The target is the Rho-binding antiterminator from Chitinophaga: MNNSKITYTPIDCNYYDRLEAWATGQILCHIIFKSTPLQGDLSTYDGYIKNLFTINGEEFMELDNGRHLRLDQLVSVNGIALVQNQCKI

The starting design is a helical minibinder of 74 residues: NPAIYKYFYLLEQLLIEMIKALNAGDKKSLKFYINKFKQVSQFMRLKFSEEYKKLKPEYKKLIKKKKEIVKLVQ

Modelled complex:
Amino acid sequence: MNNSKITYTPIDCNYYDRLEAWATGQILCHIIFKSTPLQGDLSTYDGYIKNLFTINGEEFMELDNGRHLRLDQLVSVNGIALVQNQCKI
Amino acid sequence: NPAIYKYFYLLEQLLIEMIKALNAGDKKSLKFYINKFKQVSQFMRLKFSEEYKKLKPEYKKLIKKKKEIVKLVQ
Repeated sequence: MNNSKITYTPIDCNYYDRLEAWATGQILCHIIFKSTPLQGDLSTYDGYIKNLFTINGEEFMELDNGRHLRLDQLVSVNGIALVQNQCKI
Repeated sequence: NPAIYKYFYLLEQLLIEMIKALNAGDKKSLKFYINKFKQVSQFMRLKFSEEYKKLKPEYKKLIKKKKEIVKLVQ
């Protein structure tokens, strides 16, 4: 059994809206992310968010180079740090 | 799945309440309904991932209306 590890906790819904605006507006993004959710080495990417999508309760972004990131891998986008979800029902 | 349609109805009701609050100049209620809309939207994306994918065009119409209302609050 591979230990796929970290249960996804949704990111803040206001942050999600910001990502969606950047994707829709075709805004160049400087993305800092961890190689695994919540842990791992930092990496950077400069490019565009092509799509946001959800599979089995986990939220992802597709980058314009074809890479997918689970949204809890994010550290910051365009200098705005990920924040704890304040939208729980 | 019929459950997702009641959440679409809820989103529509939230838009109606936003418009009422906007017309009344009630900024506190307006902020409350905008946040509720965002919370329900997140819940729908997570709970009904496959239905959401199919109904995304309809969802985008509601999101566009919400964004227009939010812009008027600025």

The site on the target includes a helix carrying C13, N14, Y16, A21 and the acidic pair D17 and E20. Strands contribute N51 through I55 and another acid, E59, while loops supply Y8, P10 through D12, N56, G57 and N85 through C87.

All structures and outcomes here are predictions from a model, untested by experiment. Each variant is made from the best design so far, called the reference, and compared with it. Residues belong to the binder unless identified as the target's.

## R45L

Q: What happens when R45L trades a charged side chain on helix 2 for a hydrophobic one?

A: The variant scores below the starting design, which remains the reference. Neither can be placed reliably on the target, so contacts cannot explain the difference.

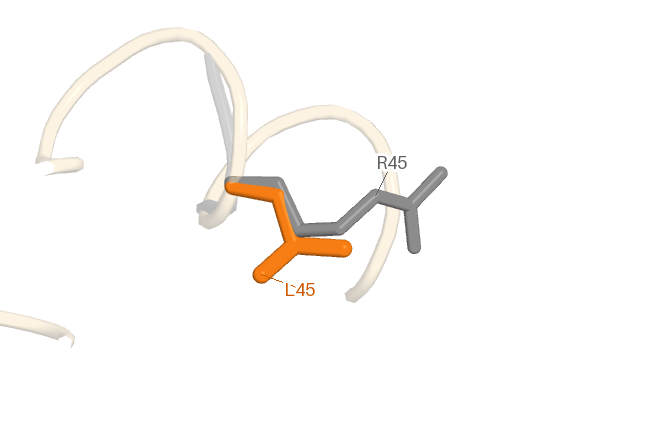
R45L, with the old binder laid onto the new pose, shows the old side chain in gray and the new in orange; target residues, otherwise blue, are too distant to draw. The close-ups each come from a single predicted structure, whose polar contacts are dashed; the description keeps to bonds found in a majority of the models.

## Q39V/R45Y

Q: How does helix 2 fare with the branched valine and aromatic tyrosine of Q39V/R45Y?

A: The pair is expected to hurt and is dropped. The binder's placement stays uncertain, and the two swaps cannot be judged separately.

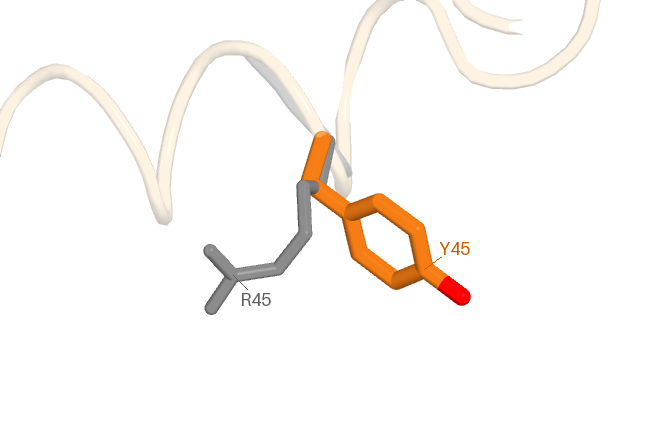
R45Y, with the old binder laid onto the new pose and no target residue in range.

## N35Q

Q: Does it matter if N35Q lengthens an amide side chain on helix 2 by one carbon?

A: It comes out ahead in the prediction and becomes the reference. The binder now has a credible placement, with Q35 grazing the target's C13, N14 and C87. Extra reach may help, though such light contact is a thin explanation.

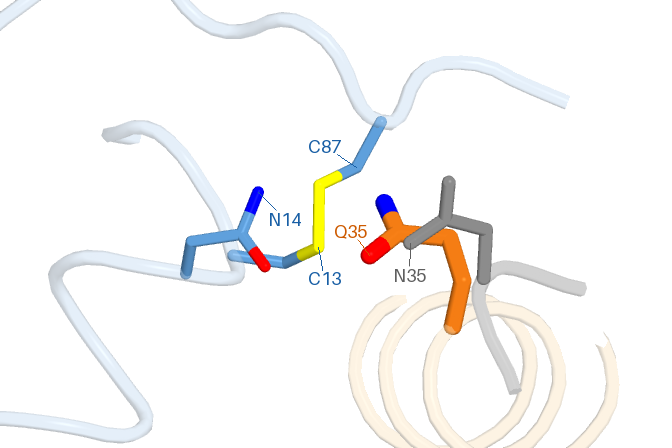
N35Q beside the target's C13, N14 and C87.

## R45K

Q: Can lysine stand in for arginine on helix 2, as in R45K?

A: The variant scores far below the reference, so R45 stays. Arginine lies against the target's Y16 and forms a salt bridge with its E59, whereas the lysine variant has no dependable pose. Charge alone seems insufficient. Arginine's flat guanidinium group can both rest on a ring and pair with an acid, a combination that lysine, leucine and tyrosine do not reproduce.

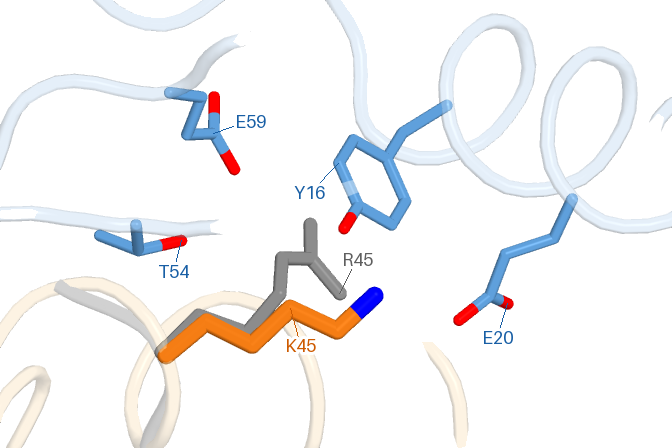
R45K laid onto the earlier pose, with the target's Y16, E20, T54 and E59.

## S49P

Q: What does S49P do by putting proline into helix 3?

A: It is predicted to be very damaging and is discarded. S49 rests against the target's T54, and with proline the whole placement becomes uncertain. Proline restricts the backbone and has no hydroxyl, either of which could disturb the local fit.

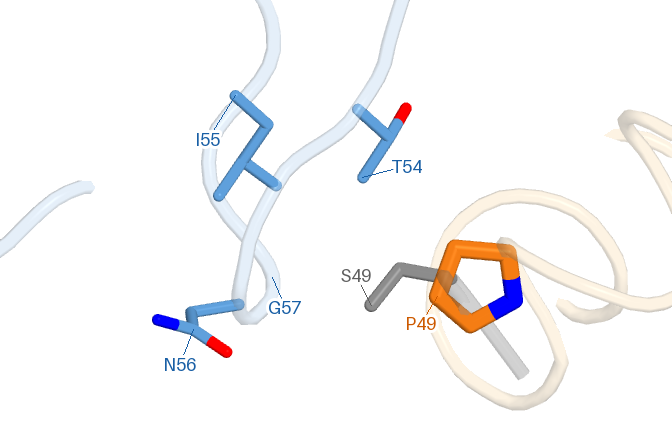
S49P near the target's T54, I55, N56 and G57.

## P2L/K66R

Q: Where does P2L/K66R land, with leucine early in helix 1 and arginine in helix 3?

A: It is superior by the score, and both swaps carry forward. Position 2 makes no lasting target contact in either form, while position 66 keeps its salt bridge to the target's D17. The contacts do not reveal which swap matters.

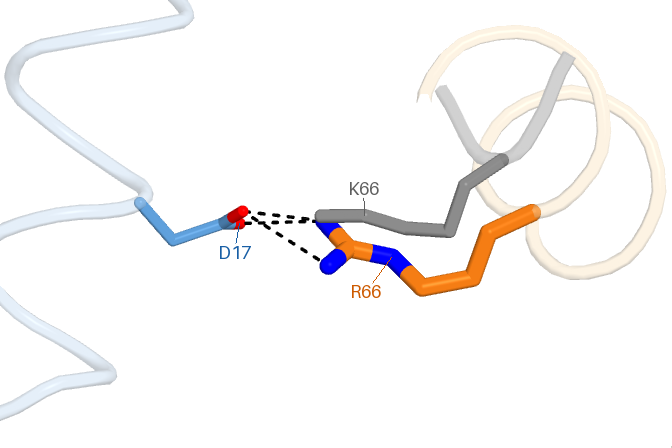
K66R with the target's D17.

## K56L/R66K

Q: What follows when K56L/R66K adds a leucine to helix 3 and returns position 66 to lysine?

A: The variant comes out behind, and the reference stands. K56 hydrogen-bonds to the target's N51 and L52 backbone, bonds that a leucine side chain cannot make. Position 66 still pairs with the target's D17, and F43 gains contact with its I89. The lost hydrogen bonds are a plausible cause, though K56L is not tested alone.

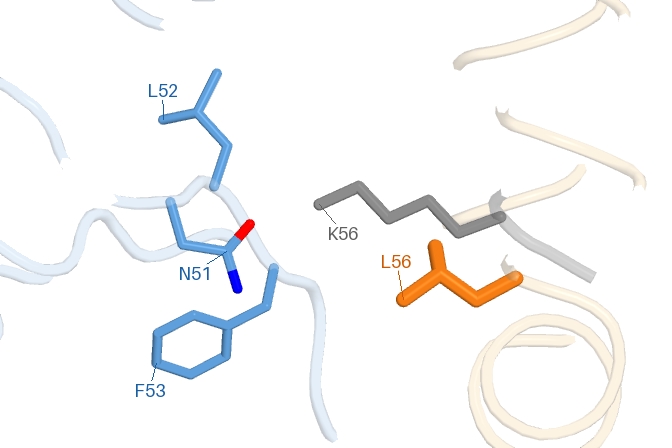
K56L beside the target's N51, L52 and F53.

## P57A

Q: How does helix 3 respond when P57A replaces a proline with alanine?

A: The swap is expected to hurt, so P57 stays. Neither residue holds a contact with the target. Alanine usually suits helices better, but this proline may shape the backbone in a way that positions neighbors such as K56.

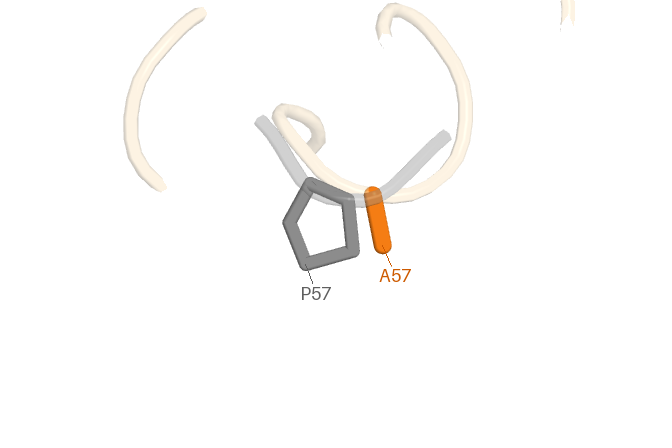
P57A, with no target residue near enough to draw.

## K67R

Q: Is anything changed by K67R, which exchanges one positive side chain for another on helix 3?

A: It is predicted to be advantageous and joins the reference. K67 only brushes the target's D17 and A21. R67 forms salt bridges with the target's D17 and E20, hydrogen-bonds to its D17 backbone and rests on its A21. Arginine's broad array of hydrogen-bond donors probably suits these neighboring acids, outweighing the contact S49 loses with the target's T54.

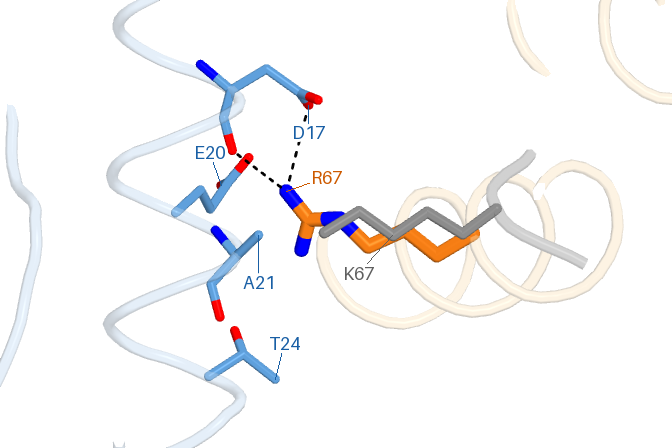
K67R with the target's D17, E20, A21 and T24.

## L55N/I63V

Q: What comes of making helix 3 less hydrophobic with L55N/I63V?

A: The variant scores above the reference and replaces it. Position 55 has no persistent target contact before or after, and the smaller V63 gives up a faint touch on the target's E20. The gains lie elsewhere: Y59 and Q42 hydrogen-bond to the target's E20 and N85 respectively, and F43 meets its I89. The benefit may be indirect and cannot be assigned to either swap.

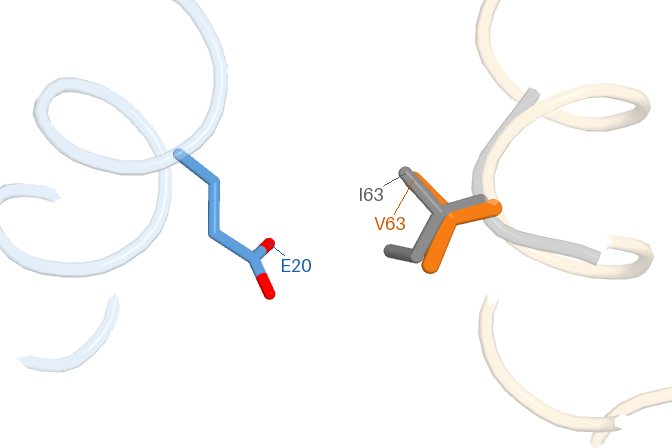
I63V near the target's E20.

## Q42E

Q: Q42E turns an amide on helix 2 into an acid of similar shape; with what result?

A: It is far inferior by the score and is rejected. Q42 hydrogen-bonds to the target's I11 backbone and N85 and lies against its C13. E42 keeps none of this, and the binder shifts. K38 loses its packing on the target's N14 and its salt bridge to the target's D17, and F43 leaves the target's I89. Glutamate lacks the amide's donor group and is probably unwelcome near an already acidic surface.

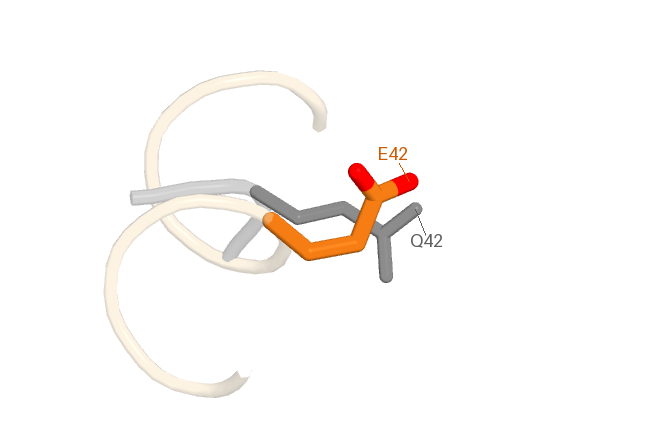
Q42E, with the old binder laid onto the new pose and no target residue close enough to show.

## F43Y/R45Q/L46M

Q: How does helix 2 take the closely spaced swaps F43Y/R45Q/L46M?

A: They come out far behind in the prediction, and none is kept. In the reference, F43 touches the target's I89, R45 engages its Y16 and E59, and L46 nestles against its P10, G57 and E59. The variant has no reliable placement. Losing arginine may be enough, given R45K, but the other swaps could contribute.

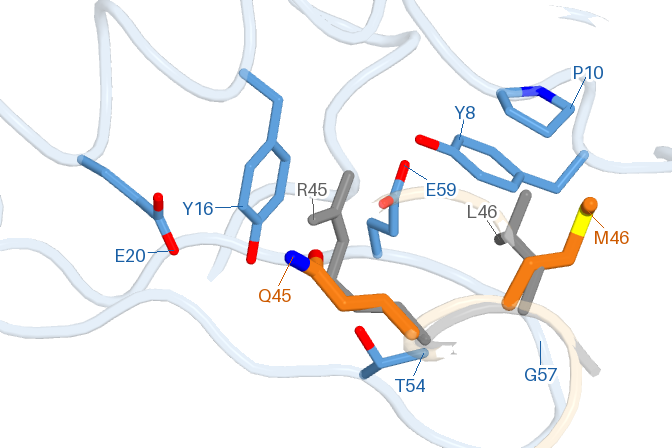
L46M and R45Q laid onto the earlier pose, with target residues including P10, Y16, G57 and E59.

## S49P/K64L

Q: What if proline enters helix 3 of the current reference alongside a leucine, in S49P/K64L?

A: The pair scores below the reference and is set aside. S49 by now hydrogen-bonds to the target's G57 backbone, while P49 leans on the target's T54 instead. Position 64 stays out of regular contact. Both proline variants lose ground, suggesting that a small polar residue fits better at 49.

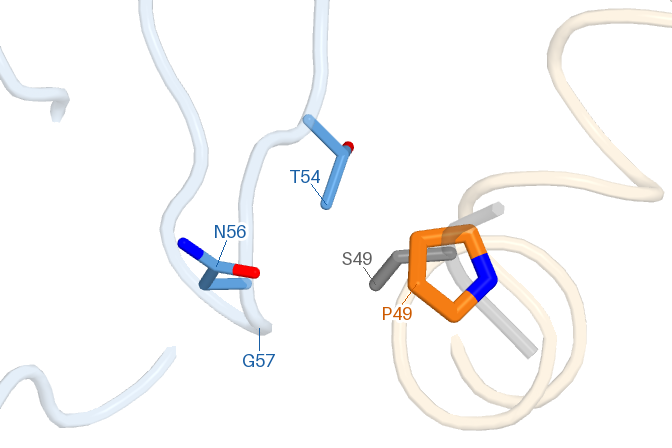
S49P beside the target's T54, N56 and G57.

## L46G

Q: What is the effect of removing a helix 2 side chain altogether with L46G?

A: It is expected to hurt badly, and L46 is retained. Glycine loses the packing against the target's P10, G57 and E59, and the binder adopts a different pose. Leucine's bulk likely seats the helix here, and glycine may also loosen the helix itself.

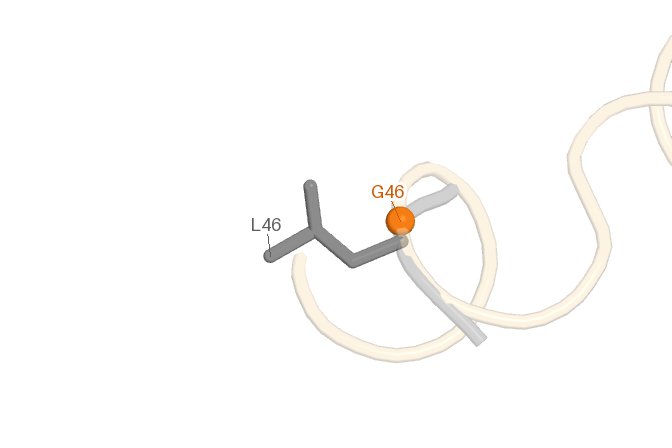
L46G, with the old binder laid onto the new pose and no target residue within drawing range.

## K38R

Q: How does a lysine-to-arginine swap fare on helix 2, as K38R?

A: It scores far below the reference, which keeps K38. Both side chains lie against the target's C13, N14 and D17, with a hydrogen bond to its N14 and a salt bridge to its D17. Elsewhere, however, Q42, F43 and Y59 lose their respective contacts with the target's N85, I89 and E20. Accommodating the larger group may nudge the rest of the interface out of line.

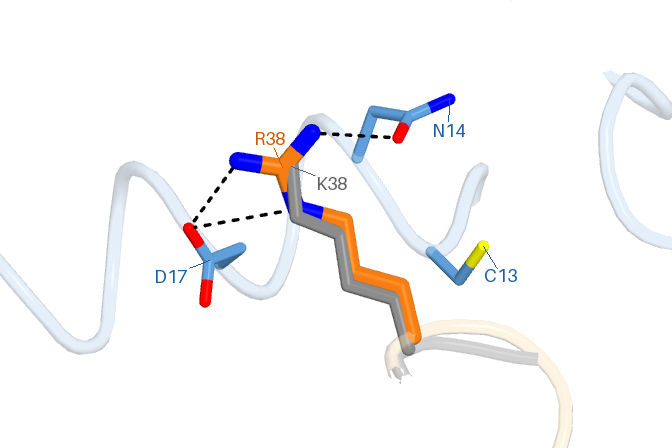
K38R with the target's C13, N14 and D17.

## R67K

Q: In the current reference, what does R67K do by restoring lysine on helix 3?

A: The reversal is predicted to be damaging, so R67 remains. Lysine only skims the target's A21 and forms neither salt bridge to its D17 and E20. Y59 also loses its hydrogen bond to the target's E20. This supports the idea that arginine spans the two acids better.

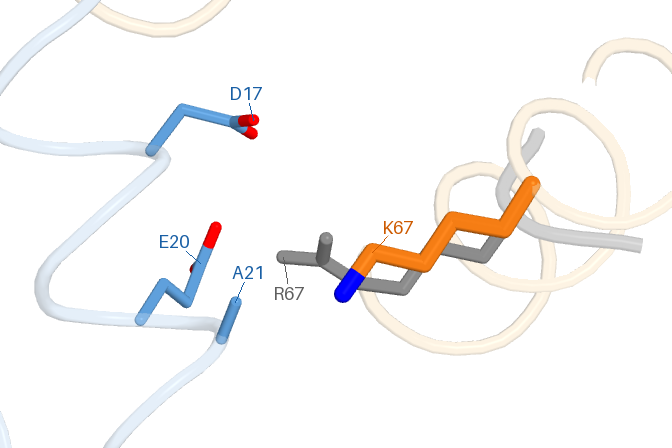
R67K beside the target's D17, E20 and A21.

## K38R/R66K

Q: What if a lysine on helix 2 and an arginine on helix 3 trade places, in K38R/R66K?

A: The variant is inferior by the score and is not adopted. Both positions keep their contacts, including salt bridges to the target's D17, but Y59 loses its bond to the target's E20. The setback is smaller than for K38R alone, so arginine at 66 is not clearly preferable in every setting.

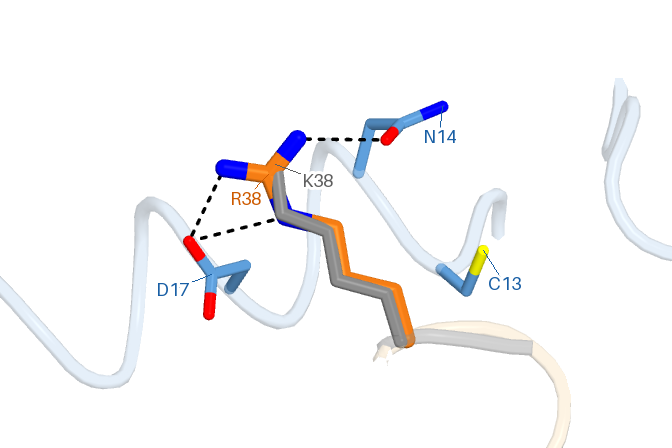
K38R against the target's C13, N14 and D17.

## L11K/K31N/K53Q

Q: How does L11K/K31N/K53Q perform, with one swap in each helix?

A: It comes out ahead in the prediction and becomes the reference. Positions 11 and 31 make no sustained target contact in either form. K53 has none either, but Q53 rests on the target's F53 and hydrogen-bonds to its T54 backbone, while S49 and Y52 settle against that same threonine. A neutral amide may suit this strand, although no variant isolates K53Q.

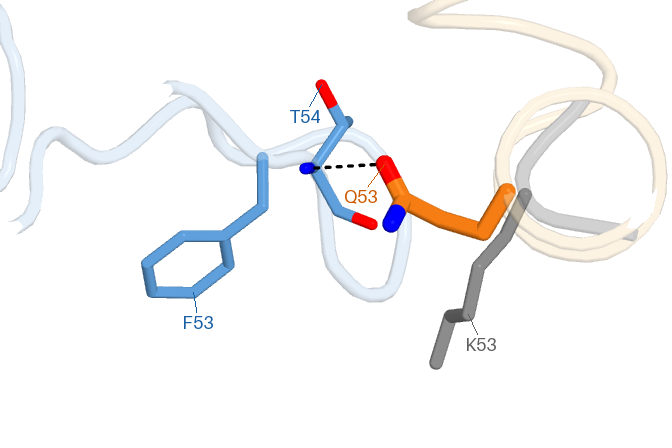
K53Q with the target's F53 and T54.

## What the target wants

The best design overall carries P2L/L11K/K31N/N35Q/K53Q/L55N/I63V/K66R/K67R. It scores far above the start and has a confidently predicted interface.

Its sequence is: NLAIYKYFYLKEQLLIEMIKALNAGDKKSLNFYIQKFKQVSQFMRLKFSEEYQKNKPEYKKLVKKRREIVKLVQ

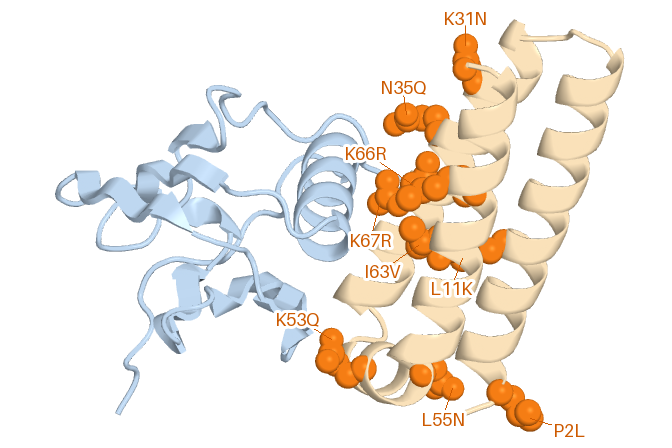
The final complex, with the target pale blue, the binder pale orange and side chains that differ from the start as orange spheres.

Along the target's acidic helix, the predictions favor positive side chains chosen by position. They prefer lysine at 38, against the target's N14 and D17, and arginine at 67, spanning its D17 and E20. Either residue at 66 pairs with the target's D17, and Y59 adds a hydrogen bond to its E20.

On helix 2, they favor glutamine at 42 for the target's I11 backbone, arginine at 45 for its Y16 and E59, and leucine at 46 for the patch around its P10. Glutamine at 35 also helps, despite making little contact. On helix 3, the favored design meets the target's strand and loop from N51 to G57 with hydrogen bonds from S49, Q53 and K56, and packing from Y52.

The predictions argue against an acid at 42, glycine at 46, proline at 49 and alanine in place of P57. They also warn against treating lysine and arginine as interchangeable: at 38, 45 and 67, the same charge in a different shape changes the outcome.